The target was signal peptidase I from Lactobacillus.

Target sequence: MALFYLLFTFILSNDVVSGISMQPNFEDRDRVISVKHTEVKRNDIVILKAPHRALYIKRVIGMPGDRIKFKNDVLYINNQKTAEPYLTEGKRLYANGALYTSDFTLDKLQVTHGIAKVPQDSYFVMGDHRNVSRDSREIGYVSKDKIIGVVKLRYWPLQKITTY

Starting nanobody, numbered sequentially along the chain: QVQLVESGGGVVQAGGSLRLSCAASGSGFRIDFMAWYRQAPGNVRRLVAAIMDNGEPPNYEDSVRGRFTISRDNAENTVSLQMNSLKPEDTAIYYCNVNARRPGAPRTPASWGQGTQVTVSS

Predicted complex (target, then binder):
Amino acid sequence: MALFYLLFTFILSNDVVSGISMQPNFEDRDRVISVKHTEVKRNDIVILKAPHRALYIKRVIGMPGDRIKFKNDVLYINNQKTAEPYLTEGKRLYANGALYTSDFTLDKLQVTHGIAKVPQDSYFVMGDHRNVSRDSREIGYVSKDKIIGVVKLRYWPLQKITTY
Amino acid sequence: QVQLVESGGGVVQAGGSLRLSCAASGSGFRIDFMAWYRQAPGNVRRLVAAIMDNGEPPNYEDSVRGRFTISRDNAENTVSLQMNSLKPEDTAIYYCNVNARRPGAPRTPASWGQGTQVTVSS
């Protein structure tokens, strides 16, 4: 009991997914376990503090120092085409032939104030449900201190148990 | 599939306004989100605005932010797009897009309306 309490107080976080921004990969009311205070890597799924006391679940697309461009549903990181296999089902379901991620470069977003590289100690995050997600395209770069944890396990619903 | 009826398109002078409406019909489904896309000649269909069923703020393409307002009426399963301060660049076919699910069933691709022409003359 005490060891389990200390684990979930200091190392792990138990979170309930809220919203549709990570559909179809995560559904509203999915239950996840996150690891706190761990290295964040590209494509990690993170729980983060957002403006107005909201909590978001998003995917890390931009790491510190990255330049990012989207053009015609193609992601370029540091001018290199980068695959997004986690979007395949969402494109089929939600875009069905239309553009799924709007075109942008980091410096052209109003919320980045012309800063073309992800700042040190910050990330650029996006939801997998690209056409509905409110994420770094609207709230800007996310400081490392806003990251609560990296999602490692979805344990509910039981038929959809998945590690990350 | 959900059946979609779009209305409200037409021809308007620059600076004018139009209101698009899209009603979703059918039974036994729940709508996850509703959206408007547009397609200008020679271009791909692109998102204009999307609104979710969960109270999160709507998503807007940057070029329409502040000029267009998306809204939904959950009782009527209707999505509307109020388009103000219209510019010739807004000329396109506008498509209603609805993602619906039936409880307990696998998700299926989003439904598209037939499209409604909006023409903004200078």
């Amino acid at each position: 009991m005490a060891l389990f309490y200390l684990l979930f107080t200091f190392i792990l976080s138990n979170d309930v997914v809220s919203g549709i921004s990570m559909q179809p990969n995560f559904e509203d009311r999915d239950r996840v376990i996150s690891v706190k205070h761990t290295e964040v890597k590209r494509n990690d799924i993170v729980i983060l503090k957002a403006p107005h006391r909201a909590l978001y679940i998003k995917r890390v697309i931009g790491m510190p120092g990255d330049r990012i461009k989207f053009k015609n549903d193609v992601l370029y990181i540091n001018n290199q085409k980068t695959a997004e296999p986690y979007l395949t089902e969402g494109k089929r379901l939600y875009a069905n032939g239309a553009l799924y991620t709007s075109d942008f470069t980091l410096d052209k977003l109003q919320v980045t104030h012309g800063i073309a590289k992800v700042p040190q100690d910050s990330y650029f995050v996006m939801g997998d449900h690209r056409n509905v997600s409110r994420d770094s395209r609207e709230i800007g770069y996310v400081s490392k201190d806003k990251i609560i944890g990296v999602v490692k396990l979805r344990y509910w619903p039981l038929q959809k148990i998945t590690t990350y | 599939q959900v059946q979609l009826v779009e209305s409200g398109g037409g021809v308007v002078q620059a600076g004018g306004s139009l209101r698009l409406s899209c009603a979703a019909s059918g039974s036994g489904f729940r709508i996850d989100f509703m959206a408007w896309y547009r397609q200008a000649p020679g271009n791909v269909r692109r998102l204009v605005a999307a609104i979710m069923d969960n109270g999160e703020p709507p998503n807007y393409e940057d070029s329409v932010r502040g000029r267009f307002t998306i809204s939904r009426d959950n009782a009527e399963n209707t999505v509307s797009l109020q388009m103000n301060s219209l510019k010739p660049e807004d000329t396109a076919i506008y498509y209603c897009n609805v993602n619906a699910r039936r409880p307990g069933a696998p998700r299926t691709p989003a439904s598209w309306g037939q499209g409604t022409q909006v023409t903004v003359s200078s």

All structures and effects on binding here are a prediction model's presumably reasonable guesses, not measurements.

The first trial changed Pro57 to Ala and Asn59 to Gly in the binder's CDR2 loop, and was predicted to be strongly deleterious. Pro57 had rested against the target's Arg134, while Asn59 had hydrogen-bonded to the backbone of the target's Asn131. The variant could not be placed reliably on the target. Removing a proline and adding a glycine may have loosened the loop, besides taking away those contacts.

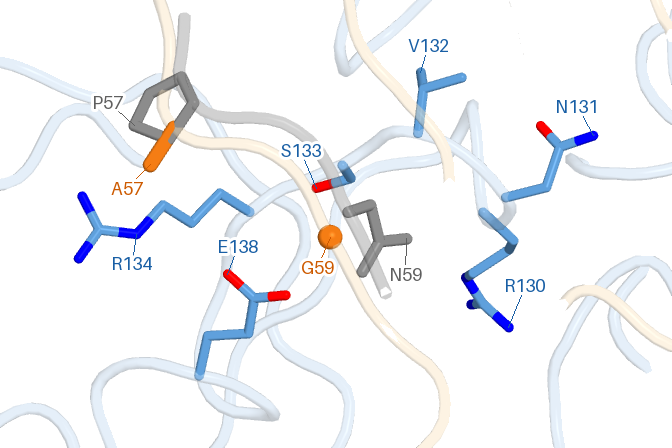
Pro57 to Ala and Asn59 to Gly near the target's Asn131 and Arg134, with old side chains in gray, new ones in orange and target residues in blue. Only one of the repeated predictions is pictured each time, with dashes for its possible hydrogen bonds; the discussion ignores those that don't recur across predictions.

Next came Phe33 to Glu in CDR1, which was predicted to be beneficial. The phenylalanine had lain against the target's Tyr94, His129 and Val132. Glutamate kept the Val132 contact and formed hydrogen bonds to the target's His129 and Asn131, suggesting that this partly polar patch welcomed an acceptor. Elsewhere, the binder's Asn99 and Trp112 gained hydrogen bonds to the target's backbone. This design became the running best.

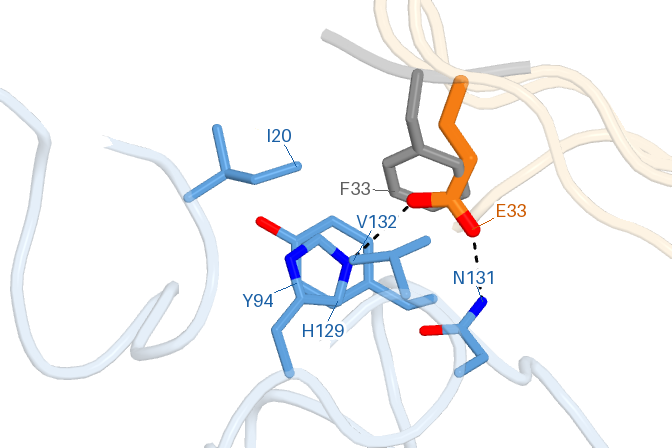
Phe33 to Glu beside the target's Tyr94, His129, Asn131 and Val132.

Pairing Glu56 to Met in CDR2 with Asn97 to Ile in CDR3 was predicted to be highly deleterious. Glu56 had only grazed the target's Ile20, and Asn97 had brushed its Tyr94 and Ala95. Such faint contacts did not explain why the variant lacked a credible binding pose.

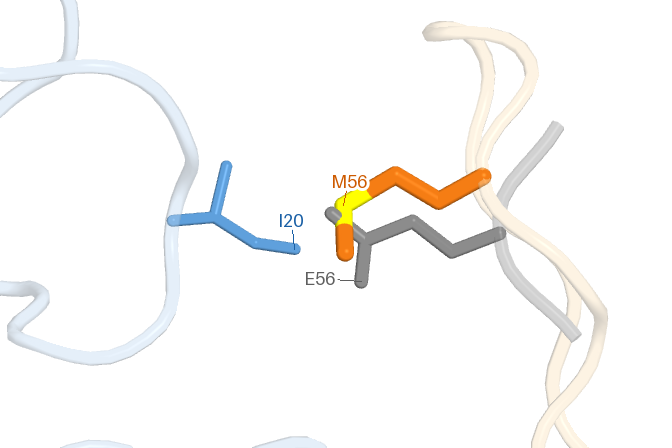
Glu56 to Met next to the target's Ile20.

The fourth trial combined Glu33 to Asp, Ala50 to Leu in CDR2 and Arg107 to Tyr in CDR3. It was predicted to be strongly deleterious, and no dependable complex emerged. Aspartate may have been too short to keep glutamate's hydrogen bonds, and leucine may have crowded the target's Asn131 and Val132, which alanine had just reached. Tyrosine also lacked the charge for Arg107's salt bridge to the target's Glu27. Any of these could have contributed.

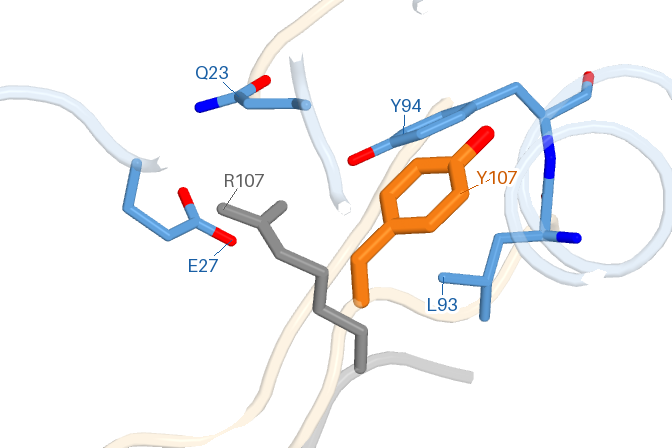
Arg107 to Tyr, laid onto the earlier design's pose, with the target's Glu27, Leu93 and Tyr94.

Met52 to Ser in CDR2 and Thr108 to Val in CDR3 were together predicted to be beneficial. Methionine had packed against the target's Ile20 and Val132, whereas serine only skimmed Ile20, and the binder's Asn54 now settled against that residue. Position 108 stayed in faint contact with the target's Leu93. The smaller serine may have let CDR2 sit more comfortably, though neither mutation was tested alone. Both were carried forward.

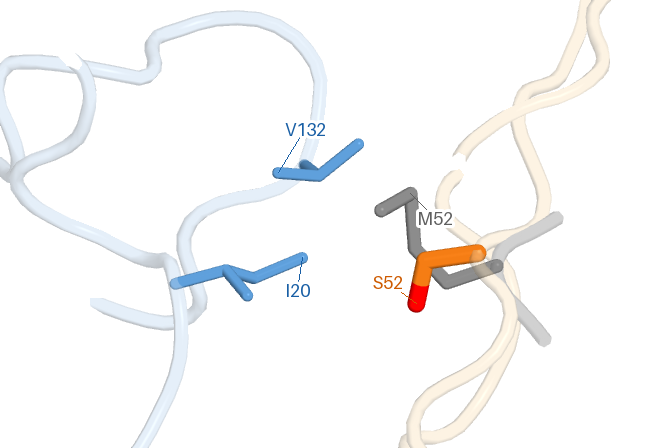
Met52 to Ser beside the target's Ile20 and Val132.

On this background, Glu33 to Tyr was predicted to be deleterious. The ring lay against the target's His129 and Val132 but gave up glutamate's hydrogen bonds to His129 and Asn131. The binder's Tyr37 gained a hydrogen bond to Asn131, while its Asn54, Asn99 and Pro109 lost contacts. In this pose, polar bonding at position 33 seemed more useful than aromatic packing.

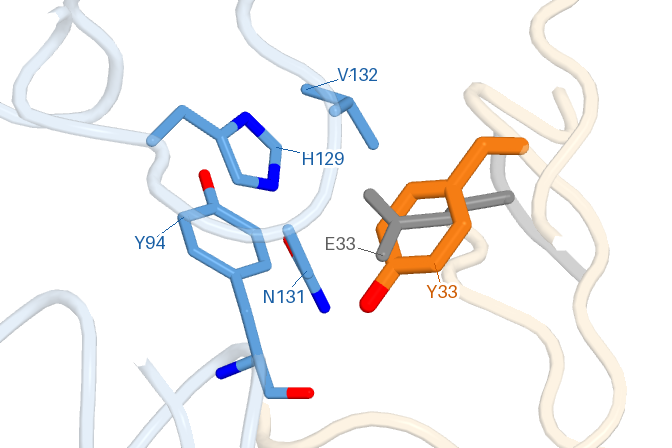
Glu33 to Tyr among the target's Tyr94, His129, Asn131 and Val132.

The seventh trial made Glu33 to Leu, Pro57 to Asp and Arg107 to Ser, a set predicted to be deleterious. Leucine still touched the target's Val132 but had no side-chain hydrogen bonds to offer. Asp57 formed a salt bridge with the target's Arg134, while Ser107 hydrogen-bonded to the target's Glu27 and Tyr94 without arginine's charge pairing. The new salt bridge apparently did not offset the losses, which included the one between the binder's Arg65 and the target's Glu138.

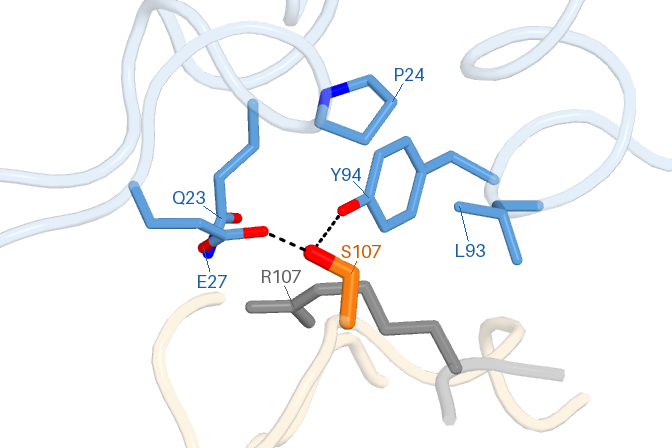
Arg107 to Ser near the target's Glu27, Leu93 and Tyr94.

Within CDR3, Asn99 to Ser, Arg107 to Leu and Pro109 to Trp were jointly predicted to be severely deleterious. Asn99 had hydrogen-bonded to the backbone of the target's Leu93, Arg107 had paired with its Glu27, and Pro109 had leaned on its Arg92 and Asn96. The variant had no convincing placement, perhaps because it lost polar anchors while adding a bulky ring.

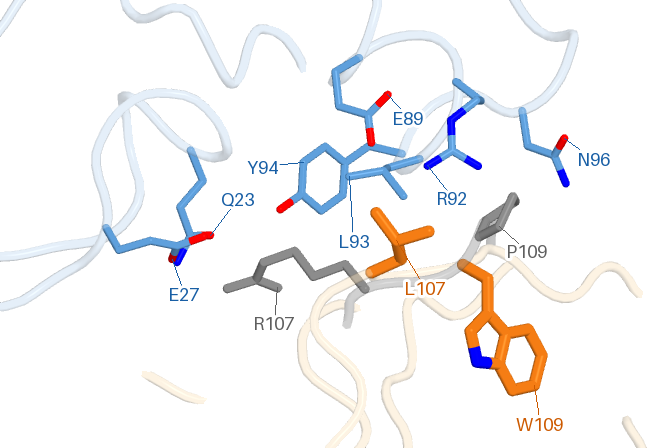
Arg107 to Leu and Pro109 to Trp, overlaid on the earlier design's pose, with the target's Glu27, Arg92 and Asn96.

The ninth trial brought together Glu33 to Tyr and, in CDR3, Pro109 to Val and Ala110 to Ser. The combination was predicted to be beneficial, and it shifted the binder's pose. Tyr33 kept the contact with the target's Val132 and hydrogen-bonded to the backbone of its Asn131. Val109 had no consistent partner, and Ser110 lay against the target's Tyr94 in place of alanine's backbone hydrogen bonds to Leu93 and Asn96.

In the new arrangement, the binder's Asp32 and Val108 sat against the target's Ile20, Glu56 paired with the target's Arg134, and Arg101 paired with the target's Asp28. Since Glu33 to Tyr alone had been unfavorable, the gain probably depended on one or both CDR3 mutations and the accompanying shift. All three mutations entered the running best.

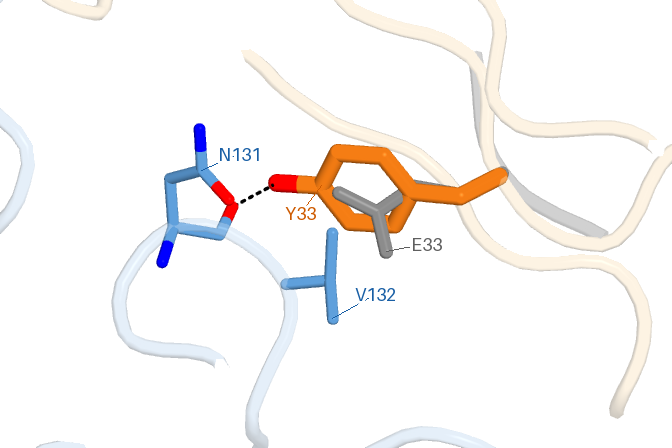
Glu33 to Tyr by the target's Asn131 and Val132, with the old binder laid onto the new pose.

Arg107 to Tyr with Val108 to Ile was predicted to be strongly deleterious. Arg107 had still formed its salt bridge with the target's Glu27 and also rested on its Gln23. Val108 had nestled against the target's Ile20 and Tyr94, with backbone hydrogen bonds to Gln23 and Tyr94. The variant's pose was uncertain, and either the lost charge or the extra bulk could have been responsible.

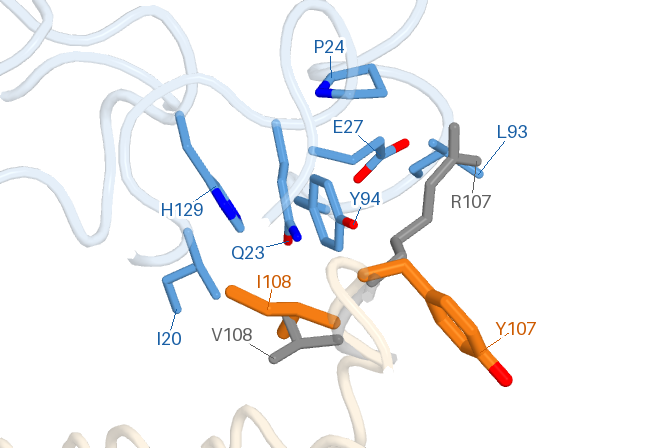
Arg107 to Tyr and Val108 to Ile, placed on the earlier design's pose, near the target's Ile20, Gln23, Glu27 and Tyr94.

Changing Arg101 to Ile and Arg107 to Val, both in CDR3, was predicted to be highly deleterious. These arginines had formed salt bridges with the target's neighboring Asp28 and Glu27, respectively. Short hydrophobic side chains had little to offer that acidic patch, a plausible reason why no trustworthy pose appeared.

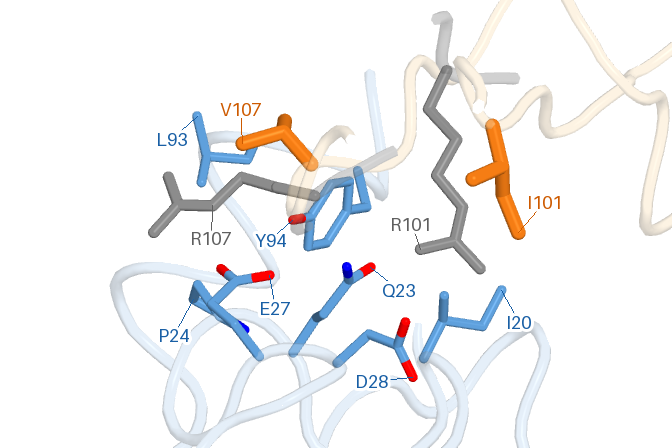
Arg101 to Ile and Arg107 to Val near the target's Glu27 and Asp28.

The twelfth trial, Ala105 to Glu, Pro106 to Arg and Ser110 to Tyr in CDR3, was predicted to be deleterious. Position 105 still only grazed the target's Arg29. Arg106 kept the backbone hydrogen bond to the target's Gln23 and added a salt bridge to its Asp30, while Tyr110 gained hydrogen bonds to its His129 and Asn131. Added contacts were not enough, possibly because Arg106 came close to the positively charged Arg29 and the binder's Arg46 lost its hydrogen bond to the target's Asn72.

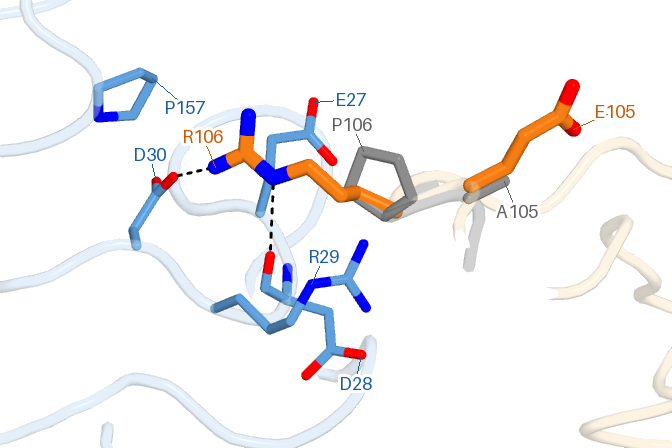
Ala105 to Glu and Pro106 to Arg beside the target's Asp28, Arg29 and Asp30.

Tyr33 to Asn and Ser110 to Asp came next and were predicted to be severely deleterious, leaving the binder without a well-defined position. Asparagine may have been too short to reproduce tyrosine's contacts with the target's Asn131 and Val132. Aspartate, meanwhile, would have put a charge where neutral serine had sat against the target's Tyr94.

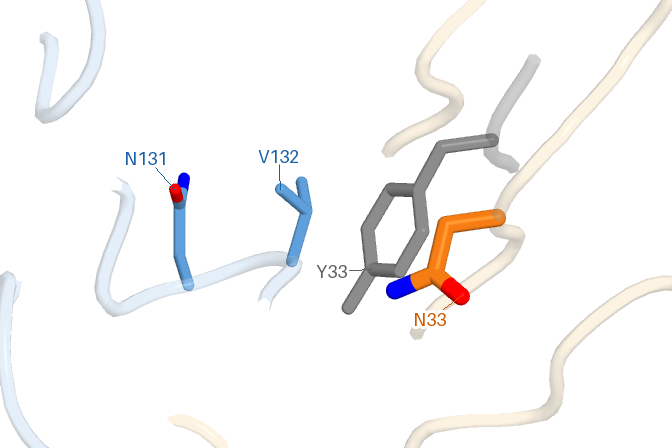
Tyr33 to Asn with the target's Asn131 and Val132.

For Asp32 to Ile in CDR1, combined with Asn99 to Asp and Ser110 to Arg, the predicted effect was strongly deleterious. Asp32 had packed against the target's Ile20 and Ser110 against its Tyr94, while Asn99 had only lightly touched its Tyr94, His129 and Val132. New charges around Tyr94 may have been hard to accommodate, but there was no reliable structure in which to check.

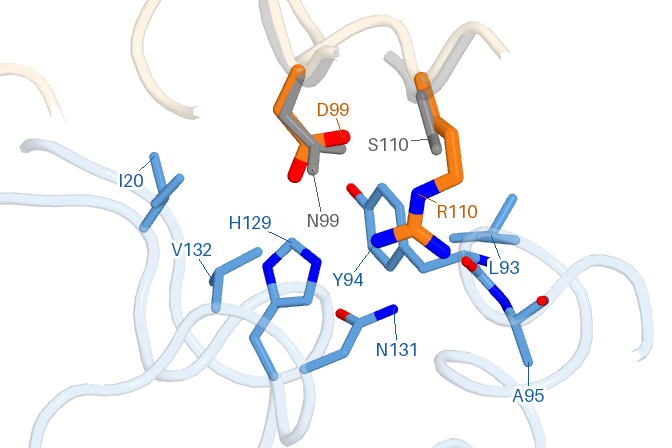
Asn99 to Asp and Ser110 to Arg, superimposed on the earlier design's pose, with the target's Tyr94, His129 and Val132.

The fifteenth trial changed Tyr33 to Met, Gly104 to Trp and Ser110 to Leu, and was predicted to be highly deleterious. Gly104 in CDR3 had used its backbone to hydrogen-bond to the target's Arg29, in a loop shape that tryptophan may have disfavored. Methionine lacked the hydroxyl of Tyr33, and leucine added bulk beside the target's Tyr94. No clear binding arrangement was found.

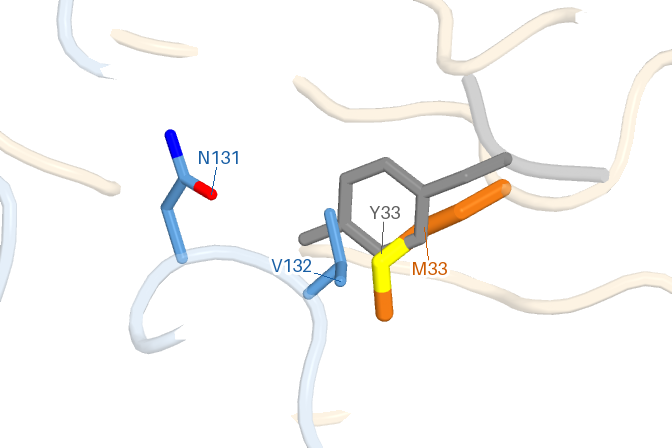
Tyr33 to Met next to the target's Asn131 and Val132.

Ala105 to Tyr with Pro106 to Glu was predicted to be roughly neutral. Alanine had scarcely reached the target's Arg29, and tyrosine found no lasting contact. Glu106 preserved the backbone hydrogen bond to the target's Gln23 and also touched its Asp28. This stretch of CDR3 seemed to rely more on its backbone than on its side chains. The running best stayed unchanged.

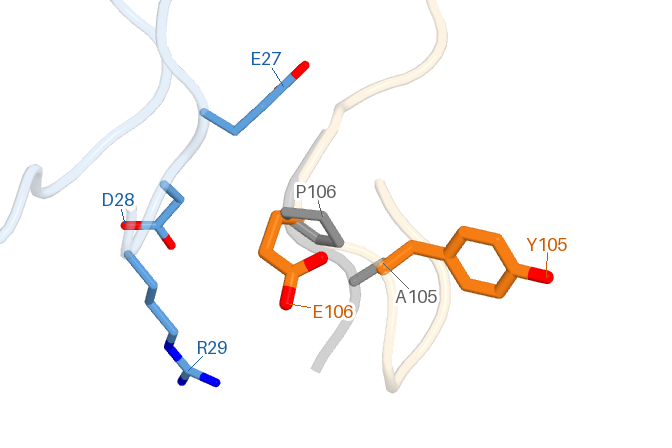
Ala105 to Tyr and Pro106 to Glu near the target's Glu27, Asp28 and Arg29.

Together, Asp32 to Thr, Tyr33 to Ile and Glu56 to Thr were predicted to be strongly deleterious. The CDR1 residues had engaged the target's Ile20, Asn131 and Val132, while Glu56 had hydrogen-bonded to the target's Tyr56 and formed a salt bridge with its Arg134. The variant could not be positioned with confidence. Losing glutamate's reach and charge may have mattered, as may losing Tyr33's hydrogen bond.

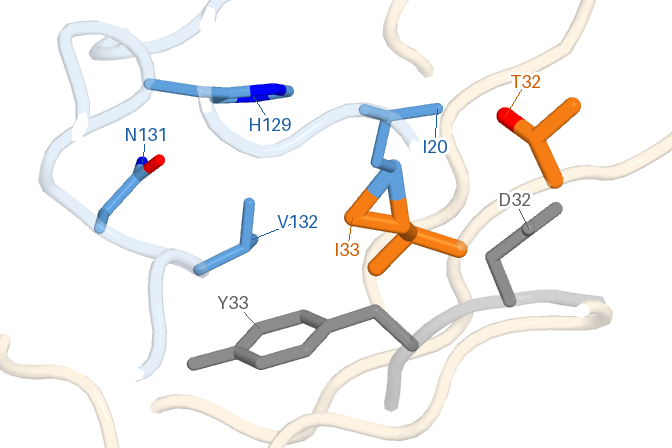
Asp32 to Thr and Tyr33 to Ile among the target's Ile20, His129, Asn131 and Val132.

The eighteenth trial combined Asp32 to Tyr, Tyr33 to Arg and Ser110 to Arg, and was predicted to be severely deleterious. The original side chains had rested against the target's Ile20, Val132 and Tyr94, respectively. Long, positively charged arginines probably suited these uncharged surfaces poorly, although the lack of a credible pose left the cause open.

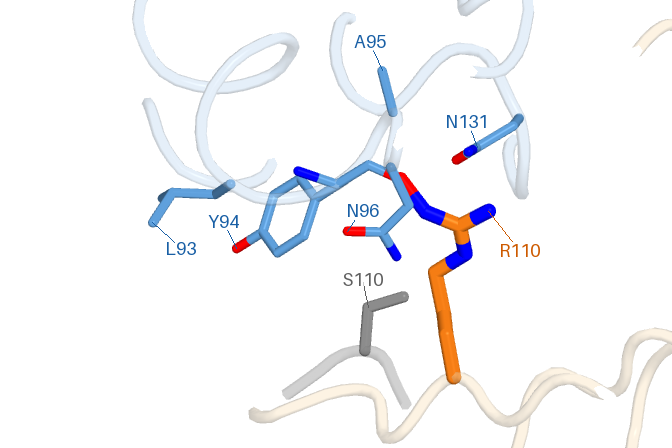
Ser110 to Arg beside the target's Leu93, Tyr94, Asn96 and Asn131.

The best design overall came from the ninth trial and was predicted to be far better than the start. It carried Phe33 to Tyr, Met52 to Ser, Thr108 to Val, Pro109 to Val and Ala110 to Ser.

Final sequence: QVQLVESGGGVVQAGGSLRLSCAASGSGFRIDYMAWYRQAPGNVRRLVAAISDNGEPPNYEDSVRGRFTISRDNAENTVSLQMNSLKPEDTAIYYCNVNARRPGAPRVVSSWGQGTQVTVSS

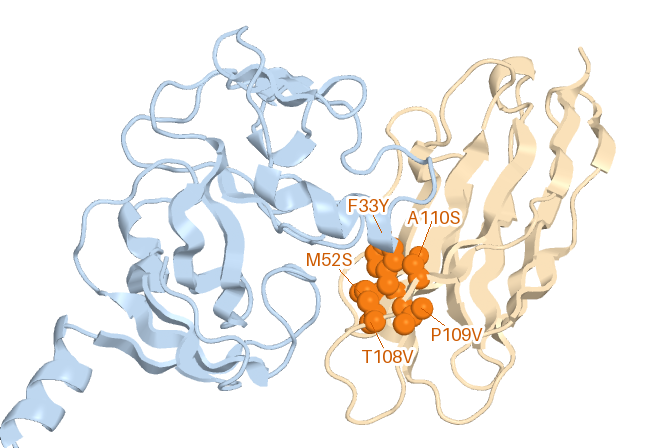
The whole final complex, with the target in pale blue, the binder in pale orange and side chains that differ from the start as orange spheres.

Against this target, the predictions favored matched charges alongside compact packing. The binder's Arg101 and Arg107 met the target's acidic Asp28 and Glu27, and its Glu56 met the target's Arg134. Modest side chains at binder positions 32, 108 and 110 covered the target's Ile20 and Tyr94. Binder position 33 did best with a side chain that both touched the target's Val132 and hydrogen-bonded to its Asn131: glutamate in the earlier pose, tyrosine in the later one. The framework's Tyr37, Val44, Arg45, Arg46 and Trp112 also carried the interface, around the target's Asn96, Ala98, Leu99 and Asp103, though they were never varied.

The predictions disfavored every variant that replaced the binder's Arg107 or Glu56, or put anything larger than serine at position 110. Those mutations always came with others, so they were warning signs rather than isolated causes. On balance, the predictions favored keeping the salt bridges, keeping position 110 small, and choosing position 33 together with the CDR3 loop.